Mutating a minibinder against a Rotaria ADP-ribosyltransferase

The target is NAD(P)(+)--arginine ADP-ribosyltransferase from Rotaria, possibly a single domain of it.

Target sequence: MNRFTEFELVKQQLTPIAGYWAYPLVSLEQALAPLSSKINELDRSIKEVKKHCVCRSEYGLTLDESAALFLYTMEAGESSFYRILNKTLRNEDRSQAIEWFHYLKLFDTALRKLPSKNGCIWRGVSGDLSKYYNENDIITWWSITSCSLSAKESERFLVPGGASTLFMIECVNGKNISGYSIYRNEKEIVLGIGSKFRVISNALKHGKLNVVHLKELESNGTENVSNESSEPNGASVSLNKRVCSK

Starting minibinder sequence: SEERRRERQERRAGMGPEEALRAMKKEFTRAHYFANILLQELEEDDVPEFRDEIRAIRREFLATPNSEAGVDKLDELLDRIFSVVRRERRL

Structure prediction before any mutation:
Amino acid sequence: MNRFTEFELVKQQLTPIAGYWAYPLVSLEQALAPLSSKINELDRSIKEVKKHCVCRSEYGLTLDESAALFLYTMEAGESSFYRILNKTLRNEDRSQAIEWFHYLKLFDTALRKLPSKNGCIWRGVSGDLSKYYNENDIITWWSITSCSLSAKESERFLVPGGASTLFMIECVNGKNISGYSIYRNEKEIVLGIGSKFRVISNALKHGKLNVVHLKELESNGTENVSNESSEPNGASVSLNKRVCSK
Amino acid sequence: SEERRRERQERRAGMGPEEALRAMKKEFTRAHYFANILLQELEEDDVPEFRDEIRAIRREFLATPNSEAGVDKLDELLDRIFSVVRRERRL
Repeated sequence: MNRFTEFELVKQQLTPIAGYWAYPLVSLEQALAPLSSKINELDRSIKEVKKHCVCRSEYGLTLDESAALFLYTMEAGESSFYRILNKTLRNEDRSQAIEWFHYLKLFDTALRKLPSKNGCIWRGVSGDLSKYYNENDIITWWSITSCSLSAKESERFLVPGGASTLFMIECVNGKNISGYSIYRNEKEIVLGIGSKFRVISNALKHGKLNVVHLKELESNGTENVSNESSEPNGASVSLNKRVCSK
Repeated sequence: SEERRRERQERRAGMGPEEALRAMKKEFTRAHYFANILLQELEEDDVPEFRDEIRAIRREFLATPNSEAGVDKLDELLDRIFSVVRRERRL
């Protein structure tokens, strides 16, 4: 199990995680200091990822912003940083996310500096989830979501076994973080927290593979809501709301 | 494919004729889109024949819109596309 297949079913609609945009940008060490008792070997992990970041500033990311992306991609089995983070982001008690807010500010700031991908991306998980994704539903994913450029990179697509679900996602704001991943060969596309989708279909099947077709809704997320009060001319909202917000 | 055909028939069993036709057209459109996306997973040499078959099935379906045959043909083509993708991955 890795971040491309990590999943936990959330049976309830979660209240939004908001407010981290008001936080200042700080060093990755400062952002994660409140979490040192919850994340195994955190100081060592931060040092390790910062070794990789010196050569990865193509889009104007700071060292700390680049390191926030690299840290997300680290695989350490059950102790992986992204597992702890995403479990928190899926928790019904949204107050547990507050100690992550400086990190979320770094992470989201880094993602916004990267070019947006418009196109089809894929995520395969175990189990039949199609019944939770009904046609025309609006779905919000509050965890950070790692996706692949190609369906055949997912064992769930190629290898029949127990029931599985393949998400076929038409994204508009996916972020290619391959240049900021310790595992550069993975061609990783990330969807940030609060990404919204319309379910186009949950009825496509091939054997025990259940295909859920999602179309990402254009950015009306937390940033657009926060910026409406500060955008009298509407440059990022009314002029090209879907496009300008990236 | 027989199981998928049976499932489609069960879903439509409680519908009036117009509702059933609309459902069939929607199912075809979604499967057709998925088939075209799957072509991107194939080696370049395999794409032209499948693309031609997808187009031919669509032309036939549009000409005879109240026909389960079009949906069945597309479903069978998807099985063939999956089979080729699996073989190419193994290589």

Every structure here, and every verdict on whether binding rises, falls or holds, is computed rather than measured.

How is predicted binding affected by K26R/E41Y in the starting design?

Result: Very negatively, so the start remains the running best. In its second helix, K26 forms a salt bridge with target E135, while E41 hydrogen-bonds to target S150 and the backbone of A151 and K152. The candidate cannot be placed reliably on the target. Arginine keeps the charge at 26, so the likelier problem is a bulky tyrosine where a carboxylate fitted, though the mutations are not tested separately.

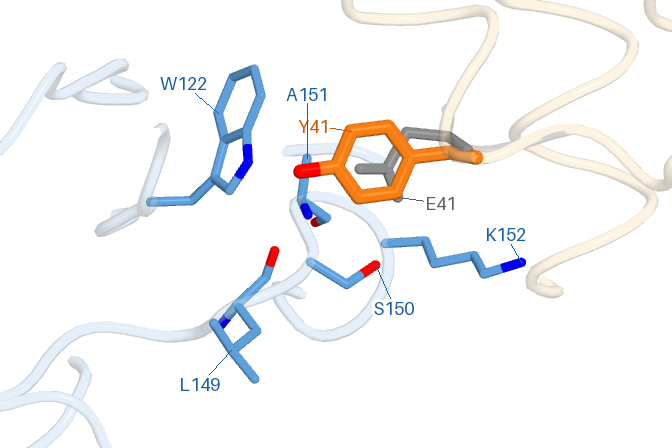
E41Y near target W122, S150, A151 and K152, with the candidate laid onto the earlier pose; in close-ups the old side chain is gray, the new one orange and target residues blue. The close-ups each come from a single predicted structure, whose polar contacts are dashed; some don't hold up in repeat predictions, and the text doesn't count them.

Does the R4K/Y33R variant retain, exceed or fall short of the predicted binding of the running best?

Result: It falls short. Binder Y33, in helix 2, lies against target M168 and H213 and hydrogen-bonds to E170. Arginine makes a salt bridge with E170, but leaves M168 and brings its positive charge near target K215. In helix 1, K4 still meets target K205 and adds a hydrogen bond to its backbone. The pose shifts, and binder L38 loses target F157. The new polar contacts may not repay the lost nonpolar ones.

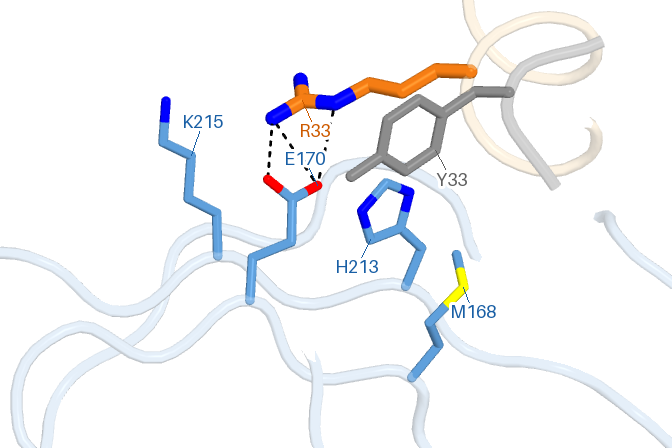
Y33R with target M168, E170, H213 and K215.

How would R4F/R30L/F34Y change the binder's modelled engagement with the target?

Result: It weakens engagement greatly, leaving no dependable pose. Binder R4 had touched target K205, and R30 had paired with target E135 and bonded to the backbone of I200. Binder F34, in helix 2, had occupied a hydrophobic patch formed by target W122, M168, L204 and V211. A tyrosine hydroxyl could be costly to bury there, but any of the three mutations may contribute.

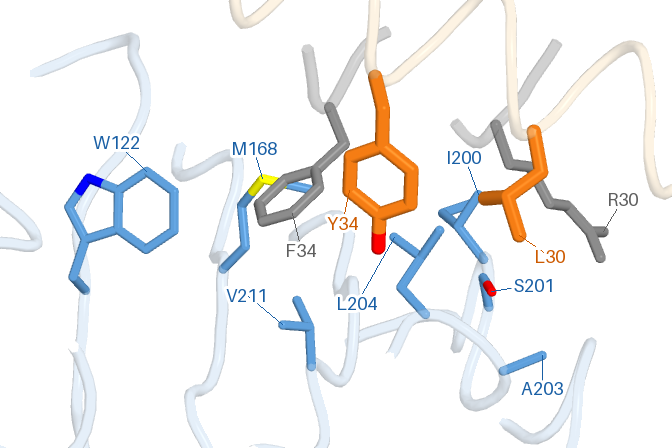
R30L/F34Y laid onto the earlier pose, with target residues including W122, M168, S201, L204 and V211.

How is predicted binding affected by K26Q/F82L?

Result: It drops sharply. Neutral glutamine gives up the salt bridge from binder position 26 to target E135. In helix 4, F82 spans target F157, H206 and L209, whereas leucine reaches only H206. The pose moves, and binder R86 comes away from target L158. Leucine may be too small to fill this space, although the lost charge pair clouds the comparison.

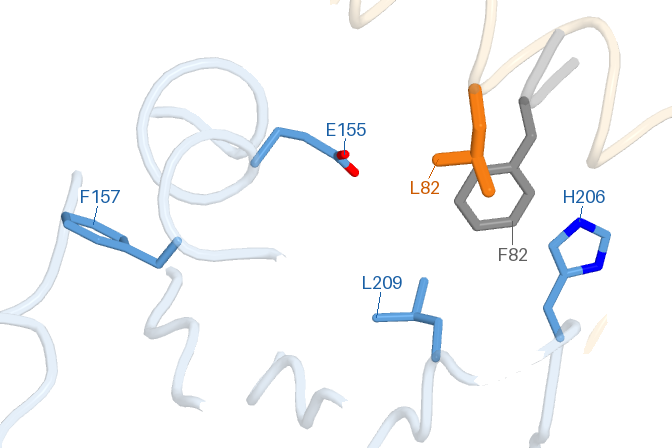
F82L with target E155, F157, H206 and L209.

Does E41D/R86S retain, exceed or fall short of the running best's computed binding?

Result: It falls short. The shorter D41 keeps its hydrogen bond to the backbone of target A151 but loses those to S150 and K152. In helix 4, R86 had lain along target L158 and bonded to its backbone; serine only grazes E155, and the pose shifts. Both side chains lose reach, and this candidate alone cannot say which matters more.

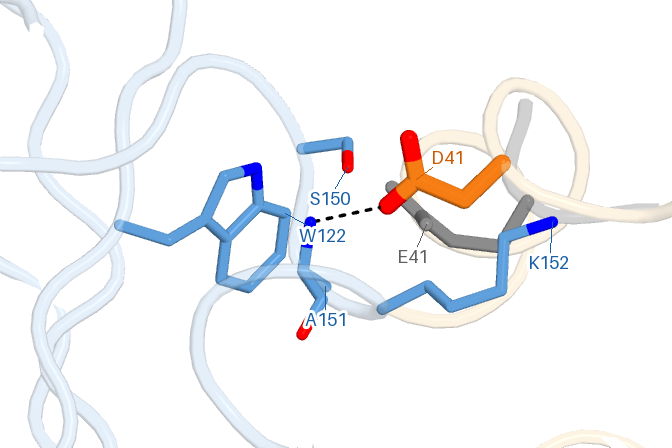
E41D with target W122, S150, A151 and K152.

How would E7D/F50L change modelled engagement with the target?

Result: It strengthens engagement greatly, and this candidate becomes the running best. Local contacts do not explain the gain. Binder E7, in helix 1, only brushed target K205, and neither D7 nor either residue at position 50, in helix 3, holds a lasting target contact. The binder does settle differently: its F34 gains target L166 and L209, and its L38 gains A151, while its K26 and R30 lose their salt bridges to E135. Altered packing within the binder may seat helix 2 better on the hydrophobic patch.

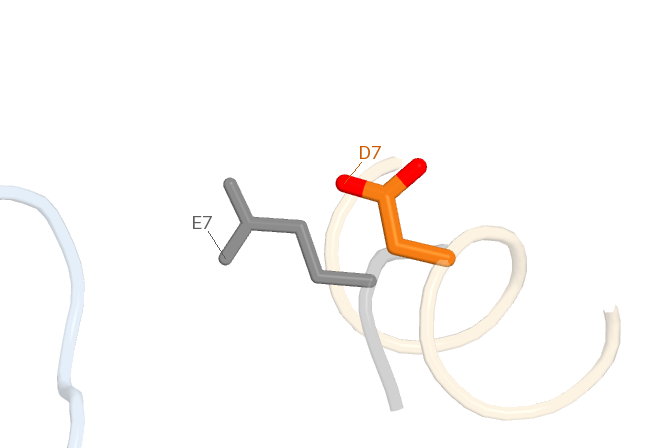
E7D with the old binder laid onto the new pose, and no target residue near enough to draw.

How is predicted binding affected by Y33F/R89H?

Result: Very negatively. Binder F33 keeps target M168 and adds contact with E170 and H213. In helix 4, R89 had formed a salt bridge with target E155, despite sitting near the like-charged R156. The shorter, mostly neutral histidine keeps a hydrogen bond to the backbone of target K152 but drops that bridge. Binder F34 also loses target L209. The local losses point toward R89H, without isolating it.

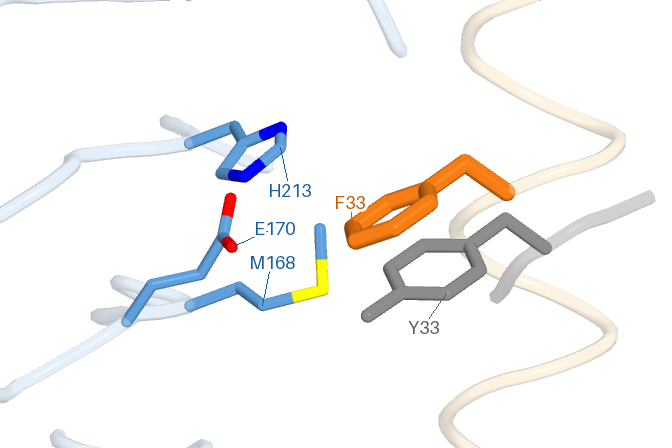
Y33F with target M168, E170 and H213.

Does Y33M/D79S retain, exceed or fall short of the running best's predicted binding?

Result: It falls short. Binder M33 keeps target M168 and also reaches H213, C244 and S245. In helix 4, serine preserves the hydrogen bond that D79 made to target H206. Elsewhere, binder F34, L38 and L42 lose target L209, A151 and K152, respectively. A flexible methionine or an uncharged serine may hold the binder less firmly, but contacts at the mutated sites show no clear cause.

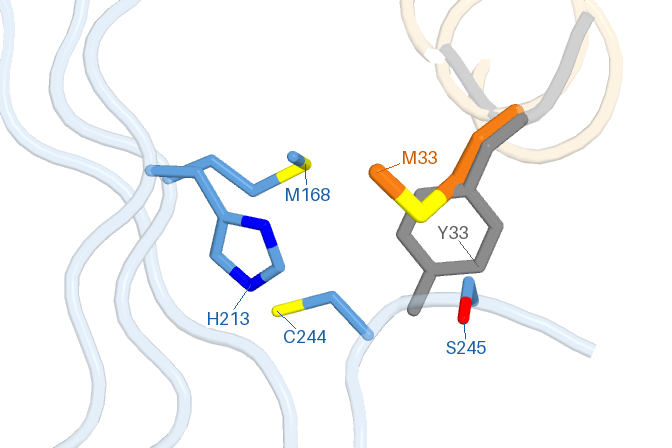
Y33M with target M168, H213, C244 and S245.

How would D7E/R30A change the binder's computed engagement?

Result: It strengthens engagement, making this the running best. Position 7 returns to glutamate with no lasting target contact, so F50L and R30A are now the only differences from the start. Binder R30, no longer paired with target E135, had simply rested against L204; alanine sits lightly beside S201 and L204. Binder K26 regains E135, and R4 meets target H206 and G207. A small, helix-favoring residue may suit this hydrophobic edge better than an unpaired charge. The reversal also hints that F50L drove the earlier gain, though neither inference is tested alone.

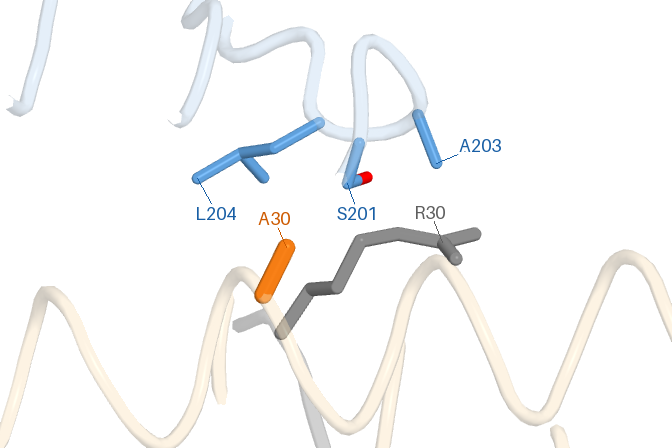
R30A with target S201, A203 and L204.

How is predicted binding affected by L38M/D79Y?

Result: It suffers badly, and no trustworthy pose emerges. Binder L38, in helix 2, had rested against target A151 and K152, and D79 had hydrogen-bonded to target H206. Methionine is a fairly mild substitute for leucine, while tyrosine is much larger than aspartate. Crowding near H206 is therefore plausible, but unconfirmed.

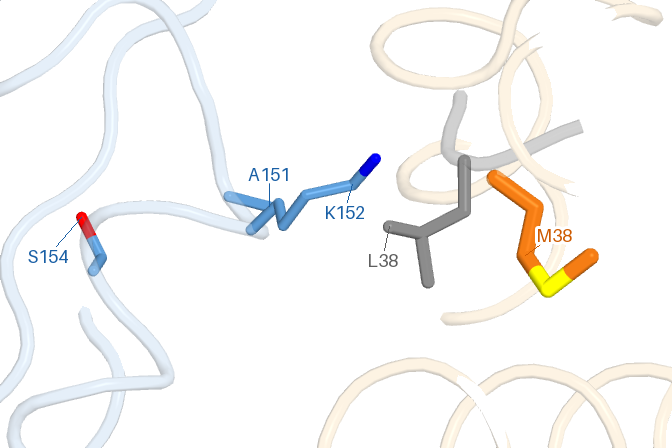
L38M with target A151, K152 and S154.

Does F34L/V85I retain, exceed or fall short of the running best's modelled binding?

Result: It falls short. Binder F34 touches target W122, S154, L166, M168 and L204, and leucine keeps only W122. In helix 4, replacing V85 with isoleucine preserves contact with target K152 but loses E155. The larger loss is at position 34, which suggests that this patch needs the breadth of a phenyl ring as well as hydrophobicity.

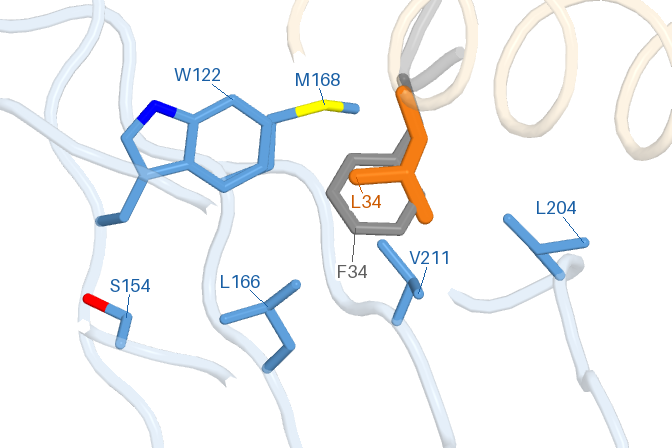
F34L with target W122, S154, L166, M168, L204 and V211.

How would F34K/F82M change predicted engagement with the target?

Result: It weakens engagement severely. The binder adopts a different pose, in which neither new side chain keeps hold of the target. Lysine replaces the ring at the hydrophobic patch with a charge that would be costly to bury. Methionine replaces the ring that lay against target S154, E155, L158 and H206. Every candidate altering either phenylalanine has fared worse, consistent with both serving as anchors, though each carried other mutations.

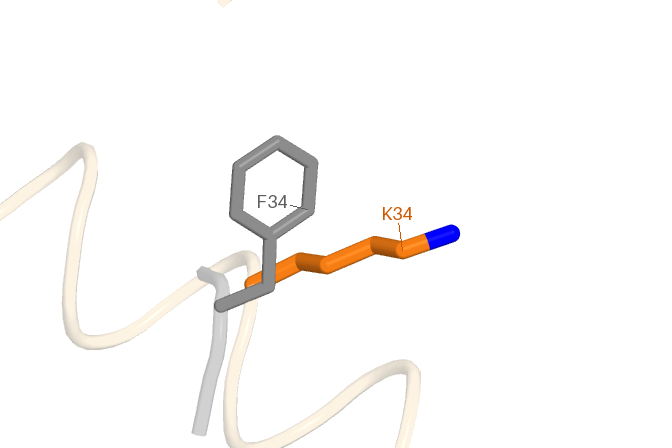
F34K with the old binder laid onto the new pose, and no target residue near enough to draw.

How is computed binding affected by R4K/L42F?

Result: Very negatively, with no convincing placement of the binder. Binder R4 had lain against target H206 and G207, and L42, in the loop after helix 2, had just touched target K152. An earlier candidate containing R4K still docked, although it fared worse, so the bulkier F42 may be the greater problem. The light original contacts do not explain so large a fall.

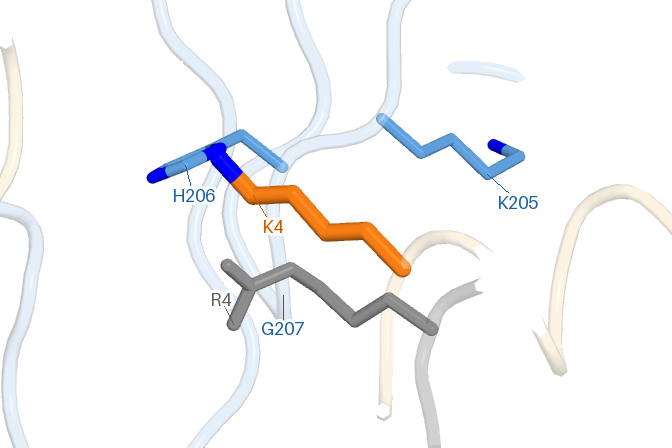
R4K laid onto the earlier pose, with target K205, H206 and G207.

Does K25R/Y33F/E44D retain, exceed or fall short of the running best's predicted binding?

Result: It exceeds it and becomes the running best. Binder positions 25, in helix 2, and 44, in the following loop, have no sustained target contact before or after. Binder F33 gives up the tyrosine's hydrogen bond to target E170 but stays against M168 and H213. Binder R11, A30 and I37 gain target K205, L204 and M168, respectively, while L38 leaves A151 and K152. The hydroxyl at 33 appears dispensable, which strengthens the suspicion that R89H caused the earlier setback with Y33F. Credit for this gain belongs to the three mutations together.

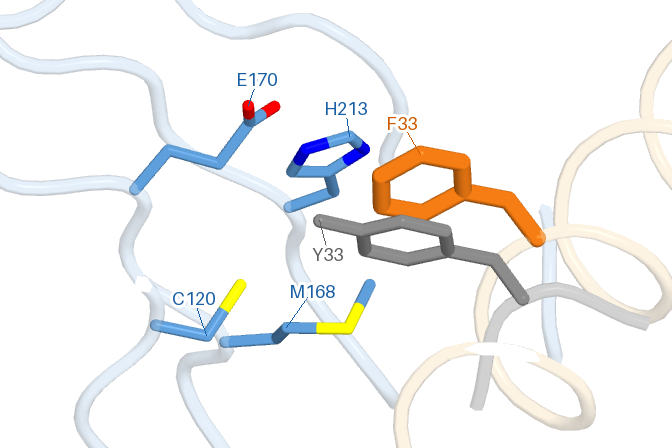
Y33F with target C120, M168, E170 and H213.

How would I37M/E41D change the binder's modelled engagement?

Result: It leaves engagement about the same, and the mutations are not carried forward. In helix 2, M37 covers target C120, W122 and M168 just as isoleucine did. Binder D41 still touches target S150 but loses the glutamate's hydrogen bonds to W122, S150 and the backbone of A151. Those bonds seem less essential than they look, unless methionine compensates. This also makes R86S the likelier cause of the earlier decline with E41D.

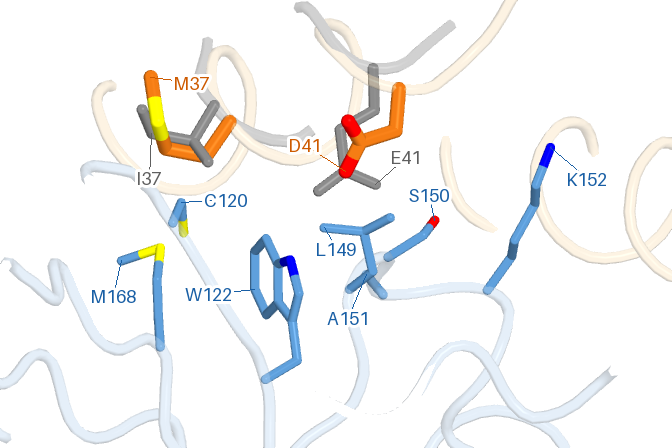
I37M/E41D with target residues including C120, W122, S150, A151 and M168.

The best design overall carries K25R/R30A/Y33F/E44D/F50L. It is predicted to bind far better than the start, with a confidently modelled interface.

Final sequence: SEERRRERQERRAGMGPEEALRAMRKEFTAAHFFANILLQELEDDDVPELRDEIRAIRREFLATPNSEAGVDKLDELLDRIFSVVRRERRL

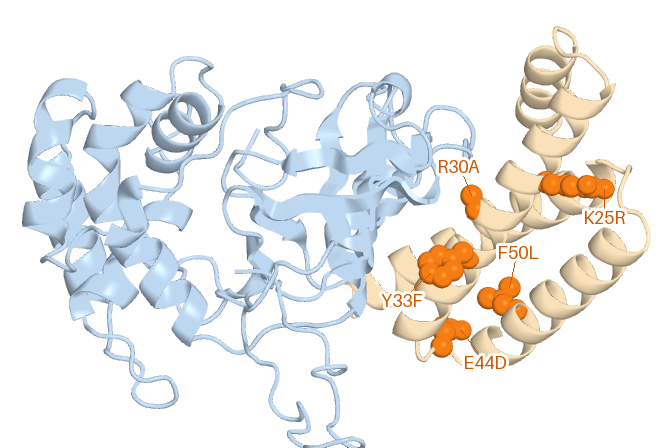
The whole final complex, with the target pale blue, the binder pale orange and side chains that differ from the start as orange spheres.

The predictions favor a binder that covers the target's hydrophobic surface from helices 2 and 4. Phenylalanine is preferred at binder position 34, against target W122, L166, M168, L204 and V211, and at 82, against target L158, H206 and L209. Around these anchors, the models favor an aromatic ring at 33 over target M168 and H213, isoleucine or methionine at 37 over target W122, and alanine at 30 beside target L204. Leucine at 50 accompanies the largest gain without touching the target.

At the polar rim, the predictions favor an acidic residue at binder position 41 near target S150, aspartate at 79 for target H206, and long arginines at 86 and 89 along target K152 to E155. Binder K26 pairs with target E135, though one improved design managed without that bridge. Because mutations always came in groups, these preferences are inferences. The models discourage shrinking either anchor, putting a charge or hydroxyl at 34, shortening the arginines at 86 and 89, and introducing bulky rings at 41, 42 or 79.